# Side-chain replacements in a nanobody against a Shewanella Fis family regulator

The target was a Fis family transcriptional regulator from Shewanella.

Target sequence: MRKSDKKIENTIRMVLTEVCERLKGEVVGFEWLTHKVNFNNVNQTLTITFMFDSFASLRSAKAALKTDEMAKEAANALAKQNIHLKNFVKQCHFDTDERNG

Starting nanobody (VHH), numbered sequentially along the chain: QVQLVESGGGLVQPGGSLRLSCAASGFSEPDLQQPSKGWFRQAPGQGLEAVAAIIDDEGSLYYADSVKGRFTISRDNSKNTLYLQMNSLRAEDTAVYYCAALDLLGVSLGFAIHYWGQGTLVTVSS

Co-folded model of the target and the binder:
Amino acid sequence: MRKSDKKIENTIRMVLTEVCERLKGEVVGFEWLTHKVNFNNVNQTLTITFMFDSFASLRSAKAALKTDEMAKEAANALAKQNIHLKNFVKQCHFDTDERNG
Amino acid sequence: QVQLVESGGGLVQPGGSLRLSCAASGFSEPDLQQPSKGWFRQAPGQGLEAVAAIIDDEGSLYYADSVKGRFTISRDNSKNTLYLQMNSLRAEDTAVYYCAALDLLGVSLGFAIHYWGQGTLVTVSS
Repeated sequence: MRKSDKKIENTIRMVLTEVCERLKGEVVGFEWLTHKVNFNNVNQTLTITFMFDSFASLRSAKAALKTDEMAKEAANALAKQNIHLKNFVKQCHFDTDERNG
Repeated sequence: QVQLVESGGGLVQPGGSLRLSCAASGFSEPDLQQPSKGWFRQAPGQGLEAVAAIIDDEGSLYYADSVKGRFTISRDNSKNTLYLQMNSLRAEDTAVYYCAALDLLGVSLGFAIHYWGQGTLVTVSS
């Protein structure tokens, strides 16, 4: 990993930690998030997956348009640190590890 | 029991300086041996903001763009203490500053915050 890639990754991790902590206080059922990125094109390839505790809480958040607000908050926080998602609507995903047992 | 205790906050004029300290204790647990540590802040009516962090054992650093060049994070491992030197303070730096112990959850996750301090208030006002 190049030094510049490590610096970008550290920025992403800290910004997304900030976002995660804020959203855990605001969105019922949201628990944690993860990301993937190709450092050759960060703005286009950075994806964020927001993880919910259940299908029920995820459906509720989608119905209330909370998931749209979450994506926007992540995009805005990243932009303050000069990471500008090309299309945050398509770069943010919402899921759950609920396996029904 | 892990404790994080912040100190060094107070009232300061614009352009002034403060040094925040975060004394950590109780890190005798193996899973907390050398946790990454950082400073977060929350201004009145605003959401939480990550300010600065020491991210890994190699000493990799994070600074929010709003504080780059003005704030310096450092640590003294012999005292188990994290510092934030804040110079050229501005009114928008007014906030409660929290020290946090971070845990690395893997390459694709952000940090999980295991422990927070109680916070120390910094007020930048004429």

All structures and binding outcomes here were computed predictions, and none was measured in an experiment.

## Round 1: E58→G

Replacing the binder's E58 with glycine in CDR2 made predicted binding weaker. The glutamate had formed a salt bridge with the target's K6, and the variant could not be placed on the target with confidence. Glycine offers a lysine no countercharge and also loosens the backbone, and either could have contributed. The starting design remained the running best.

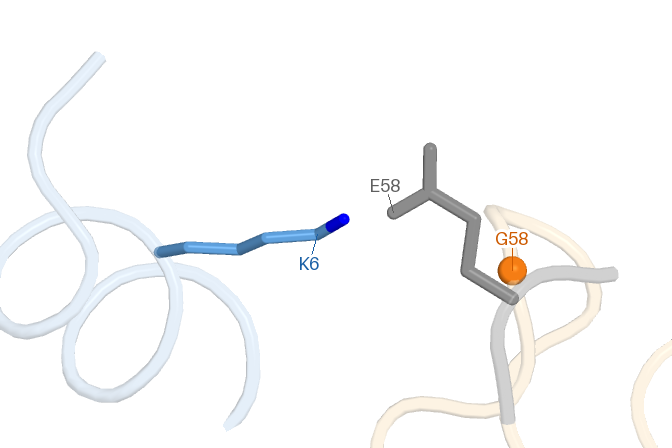
E58→G near target K6, with the variant laid onto the earlier pose, the old side chain in gray, the new residue in orange and the target in blue. In every panel, a dashed line is a polar contact in that particular model; the text goes by what most predictions agree on, which may be fewer bonds.

## Round 2: S108→G and F111→R

Together, the CDR3 replacements S108→G and F111→R gave a predicted gain and became part of the running best. S108 had made backbone hydrogen bonds with the target's T34 and H35, whereas G108 only grazed W32, L33 and T34. F111 had rested against the target helix at R13, M14 and T17, whereas R111 just reached W32.

Elsewhere, the binder's L109 traded target W32 for R13, its A50 settled against target E18, and its Y63 gained a backbone hydrogen bond to target Q81. Since both replaced positions lost contacts, the benefit may have come from this rearrangement.

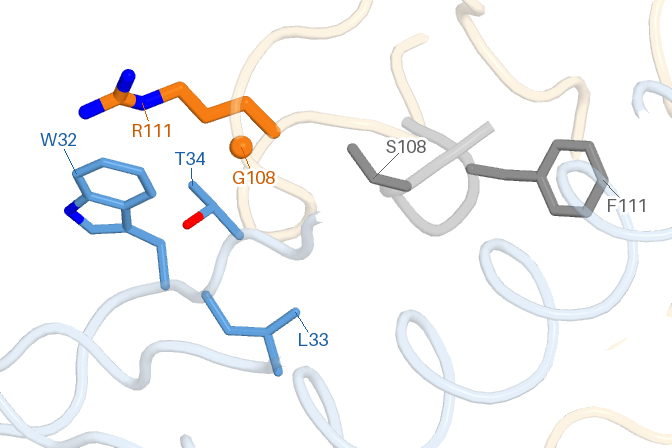
S108→G and F111→R beside target W32, L33 and T34, with the old binder laid onto the new pose.

## Round 3: L104→S

The modelled interaction got weaker with L104→S in CDR3, and the replacement was dropped. The leucine had only brushed the target's N10 and R13, yet the serine variant had no reliable pose. Such light contacts did not explain the loss well, though a hydrophobic side chain here may have helped shape the loop.

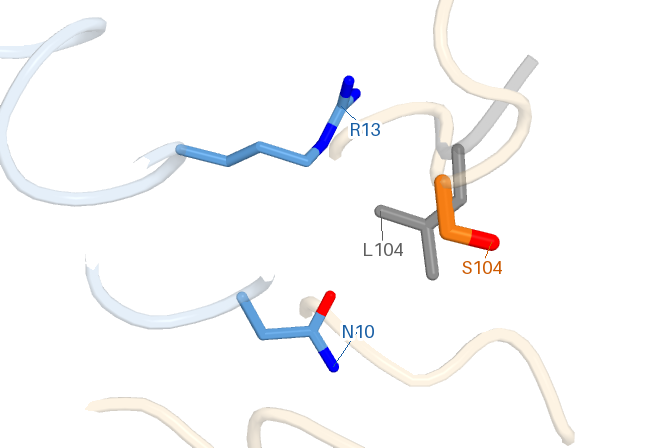
L104→S with target N10 and R13.

## Round 4: A53→S and G110→N

Combining A53→S in CDR2 with G110→N in CDR3 produced a large predicted loss, so neither was kept. A53 had sat against the target's M14, and G110 had made a backbone hydrogen bond to the target's K24. The variant's placement was uncertain. A hydroxyl may have suited the greasy methionine poorly, or the loop may have needed glycine's backbone freedom, but the two effects could not be separated.

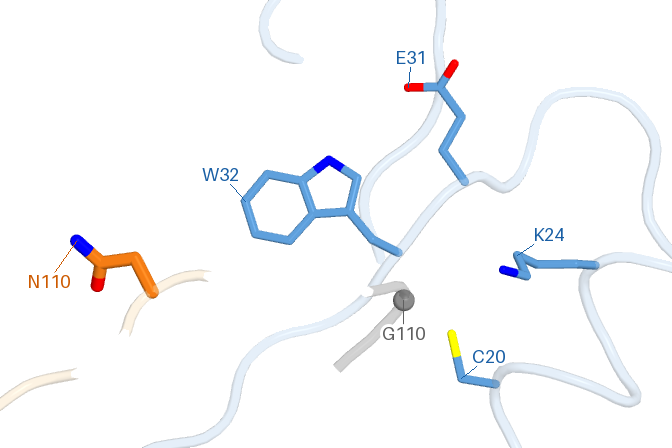
G110→N among target C20, K24, E31 and W32, with the variant laid onto the earlier pose.

## Round 5: Y62→Q

With Y62→Q in CDR2, predicted binding was much weaker than for the running best. The tyrosine had lain against the target's M14 and Q81, and no dependable complex emerged without it. Glutamine can still form hydrogen bonds, but it lacks the broad aromatic face that probably helped cover the methionine.

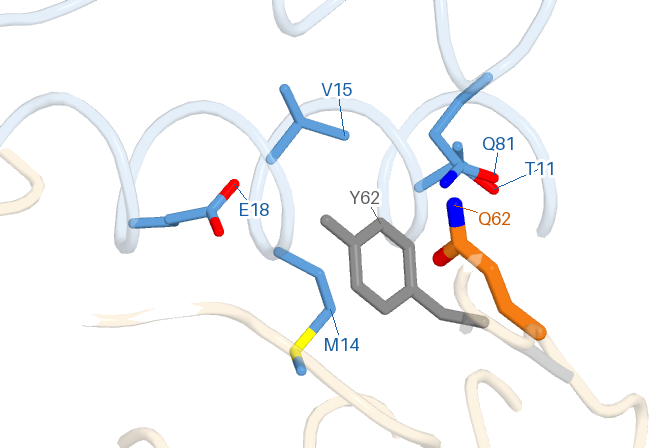
Y62→Q with target T11, M14, V15, E18 and Q81.

## Round 6: G108→S

Restoring serine in CDR3 through G108→S left predicted binding about the same, and the running best kept its glycine. The serine leaned on the target's W32, where glycine had only skimmed the W32 to T34 stretch. Because either residue served at this position, the gain in round 2 most likely belonged to F111→R.

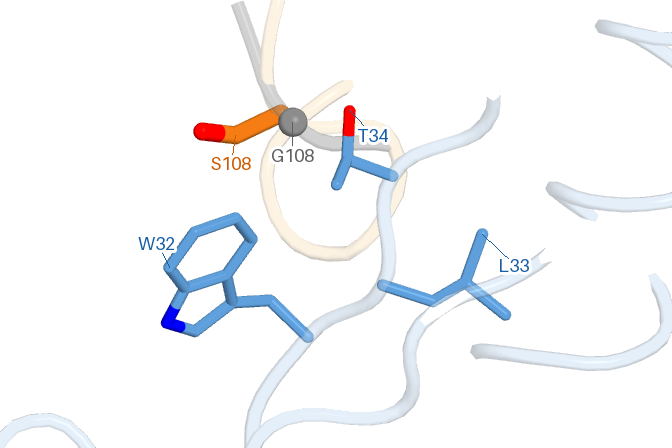
G108→S next to target W32, L33 and T34.

## Round 7: L109→D

The predicted effect of L109→D in CDR3 was strongly negative, and the leucine stayed. It had nestled among the target's R13, L16 and L33, with its main chain hydrogen-bonded to that of L33. The aspartate variant could not be positioned reliably. Even with an arginine nearby, stripping water from a carboxylate to seat it beside two leucines was probably too costly.

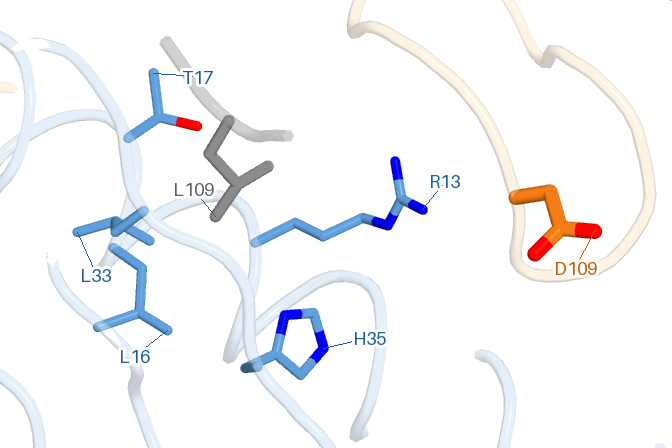
L109→D among target R13, L16, T17, L33 and H35, with the variant laid onto the earlier pose.

## Round 8: L102→M

With L102→M in CDR3, predicted binding was much stronger, and this variant became the running best. The leucine had pressed against the target's M14, while the methionine touched it only lightly. The binder's S60 gained a hydrogen bond to target K6, and its D65 gained a backbone hydrogen bond to target Q81. Meanwhile, binder Y62 and Y63 lost their contacts with Q81, and binder A50 no longer packed against target E18.

The local contact did not account for so large a gain. The flexible, unbranched methionine may have let the whole nanobody settle differently.

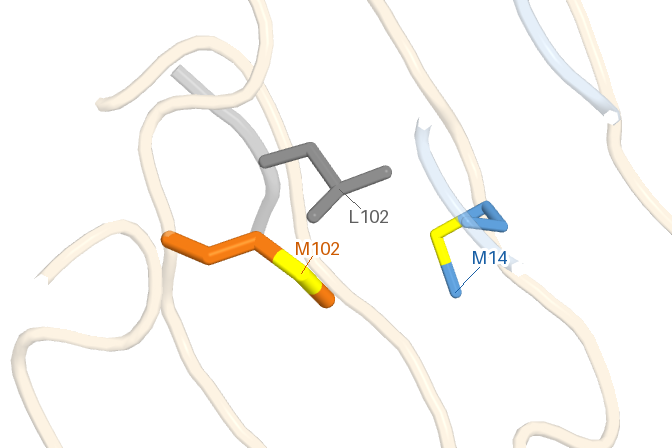
L102→M beside target M14.

## Round 9: S60→L

In CDR2, S60→L brought a predicted loss and was not carried forward. The serine's hydrogen bond to the target's K6 gave way to a leucine contact with N10. Nonpolar contact with an asparagine was apparently a poor trade for a polar partner to the lysine.

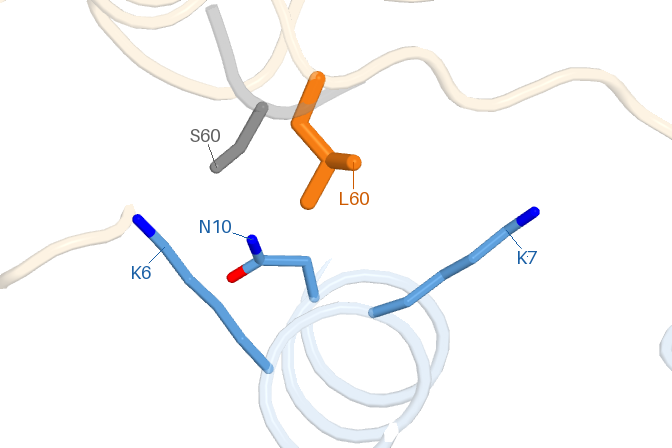
S60→L with target K6, K7 and N10.

## Round 10: P35→Q and I113→A

Pairing P35→Q in CDR1 with I113→A in CDR3 made the modelled interaction much weaker, leaving the running best unchanged. I113 had spanned the target's T17 and E21, P35 had made no consistent contact, and the variant lacked a trustworthy pose. Alanine could have left a gap against the helix, or losing the rigid proline could have disturbed the binder itself. Neither replacement was tested alone.

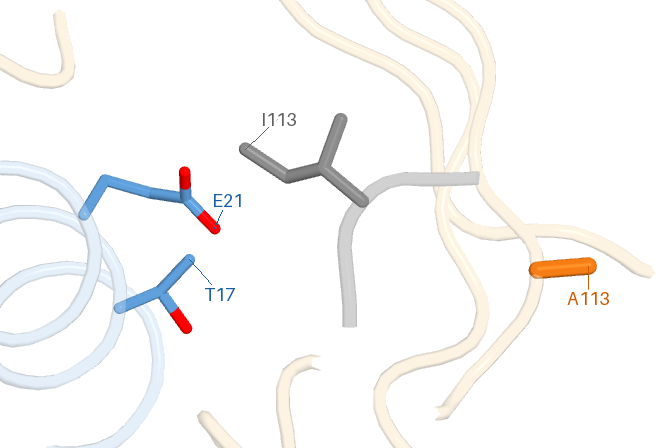
I113→A near target T17 and E21, with the variant laid onto the earlier pose.

## Round 11: L109→Y

The modelled interaction got stronger with L109→Y in CDR3, which joined the running best. Tyrosine kept leucine's contacts with the target's R13, L16 and L33, including the main-chain hydrogen bond to L33. It also reached T17, C20, T34 and H35, and formed a hydrogen bond to H35. The larger side chain seemed to fill the space between helix and strand more fully while giving the histidine a polar partner.

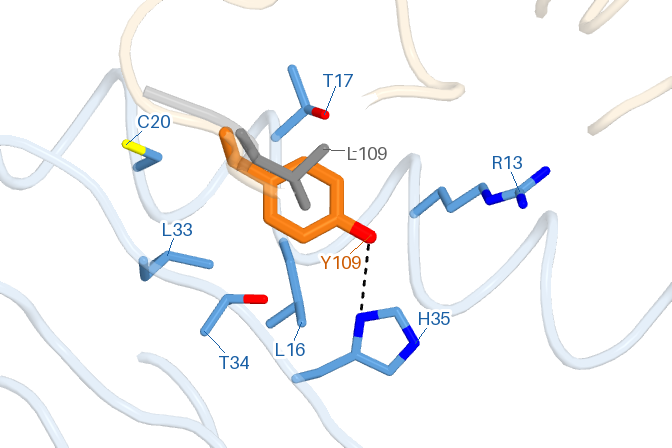
L109→Y among target R13, L16, T17, C20, L33, T34 and H35.

## Round 12: S60→R

S60→R in CDR2 was expected to hurt binding badly, so serine was retained. In place of a hydrogen bond to the target's K6, arginine put a second positive charge close to that lysine. The binder's D56 and E58 both lost their salt bridges to K6, and its M102 lost contact with target M14. Repulsion that disrupted the whole cluster would explain why arginine cost more than leucine had.

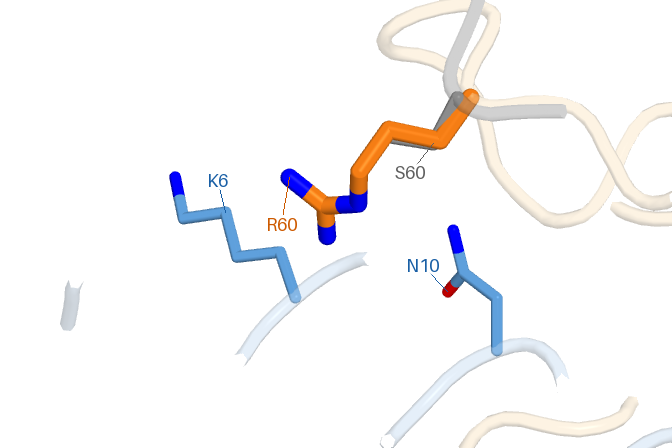
S60→R with target K6 and N10.

## Round 13: D56→G and L104→S

A large predicted loss followed D56→G in CDR2 with L104→S in CDR3, and both were discarded. G56 made no lasting contact where aspartate had formed a salt bridge with the target's K6. L104, which by now lay against the target's M14 and T17, became a serine that scarcely reached R13. A new hydrogen bond from binder S60 to target N10 evidently did not offset losing both a charge pair and nonpolar coverage of the helix.

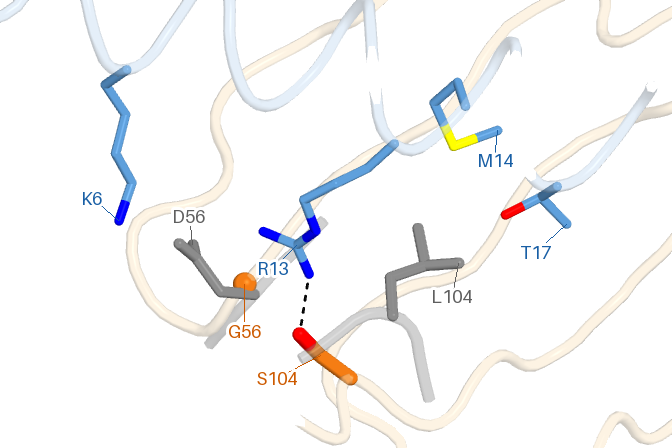
D56→G and L104→S with target K6, R13, M14 and T17.

## Round 14: E58→F and Y109→L

Predicted binding was far weaker than for the running best when E58→F in CDR2 accompanied Y109→L in CDR3. Phenylalanine replaced the salt bridge to the target's K6 with a glancing contact. Leucine held on to the target's R13, L16 and L33 but gave up T17, C20, T34 and H35. The binder's F40 and M102 also came away from target M14, and its D65 lost the backbone hydrogen bond to target Q81. Rounds 1 and 11 suggested that both replacements contributed, though their shares were unknown.

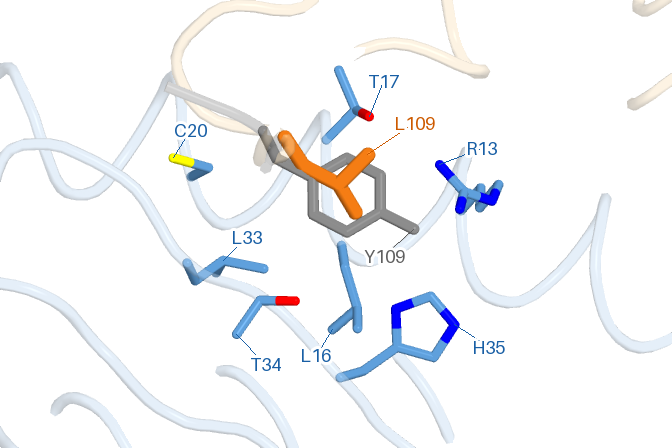
Y109→L among target R13, L16, T17, C20, L33, T34 and H35.

## Round 15: D56→G

On its own, D56→G in CDR2 had a negative predicted effect and was set aside. The salt bridge to the target's K6 disappeared again, while the binder's Y62 took over from its D65 in contacting target Q81. The loss was smaller than in round 13, which implied that L104→S had added a penalty of its own there.

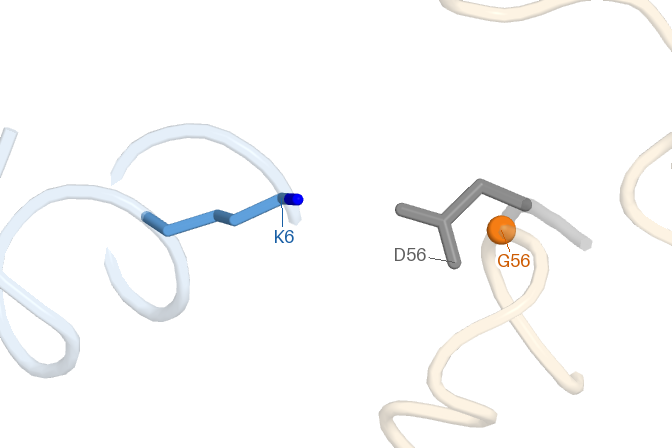
D56→G beside target K6.

## Round 16: I113→V

The modelled interaction was essentially unchanged by I113→V in CDR3, and the running best kept isoleucine. Valine stayed against the target's E21 but no longer reached T17. A slightly shorter branched side chain appeared to be enough here.

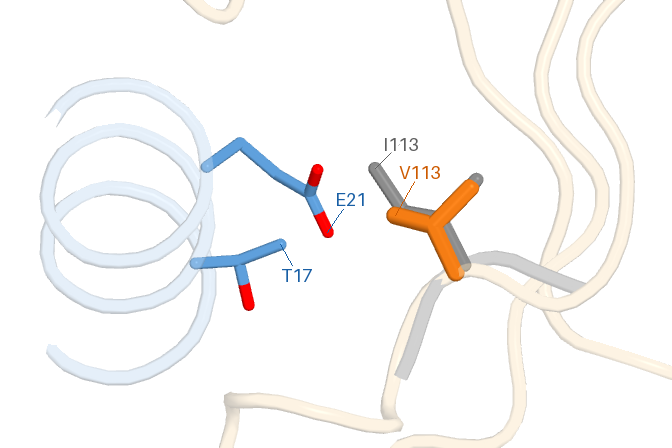
I113→V with target T17 and E21.

## Round 17: Y109→F

Y109→F in CDR3 gave a large predicted loss, so tyrosine stayed. Phenylalanine touched only the target's R13 and H35, losing the hydrogen bond to H35, the main-chain bond to L33 and the rest of tyrosine's contacts. The hydroxyl may have held the ring in its seat. Leucine had kept the L33 bond without any hydroxyl, so that need seemed specific to the rigid ring.

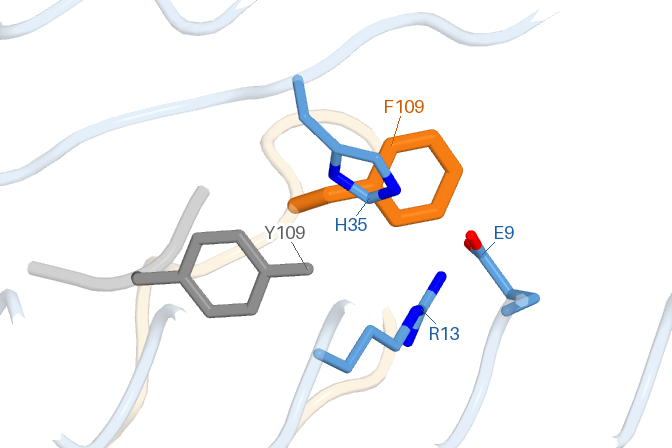
Y109→F near target E9, R13 and H35, with the old binder laid onto the new pose.

## The overall best design

The best design came from round 11 and carried L102→M, S108→G, L109→Y and F111→R. Its predicted binding was much stronger than that of the start, and its interface was modelled with confidence.

Final sequence: QVQLVESGGGLVQPGGSLRLSCAASGFSEPDLQQPSKGWFRQAPGQGLEAVAAIIDDEGSLYYADSVKGRFTISRDNSKNTLYLQMNSLRAEDTAVYYCAAMDLLGVGYGRAIHYWGQGTLVTVSS

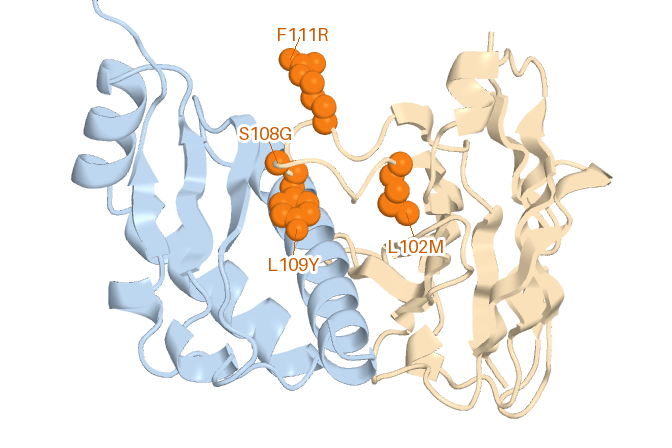
The whole final complex, with the target in pale blue, the binder in pale orange and the side chains that differ from the start as orange spheres.

## What this target wants from a binder

Between the target's helix and its L33 to H35 strand, the predictions favored tyrosine at binder position 109. Leucine served less well, and both aspartate and phenylalanine brought large predicted losses.

Around the target's K6, they favored acidic side chains at binder positions 56 and 58, with a small polar serine at 60. Removing either acid or putting leucine at 60 was expected to hurt, and arginine at 60 much more so.

Along the helix from target M14 to E21, the predictions favored nonpolar coverage from the binder: methionine over leucine at 102, tyrosine at 62, leucine at 104, and isoleucine or valine at 113. The polar replacements tried at 62 and 104 weakened predicted binding. Binder P35, A53 and G110 were changed only in losing pairs, so the case for keeping each was less certain.

At binder position 111, the predictions favored arginine over phenylalanine despite its sparser contacts, while position 108 accepted glycine or serine about equally.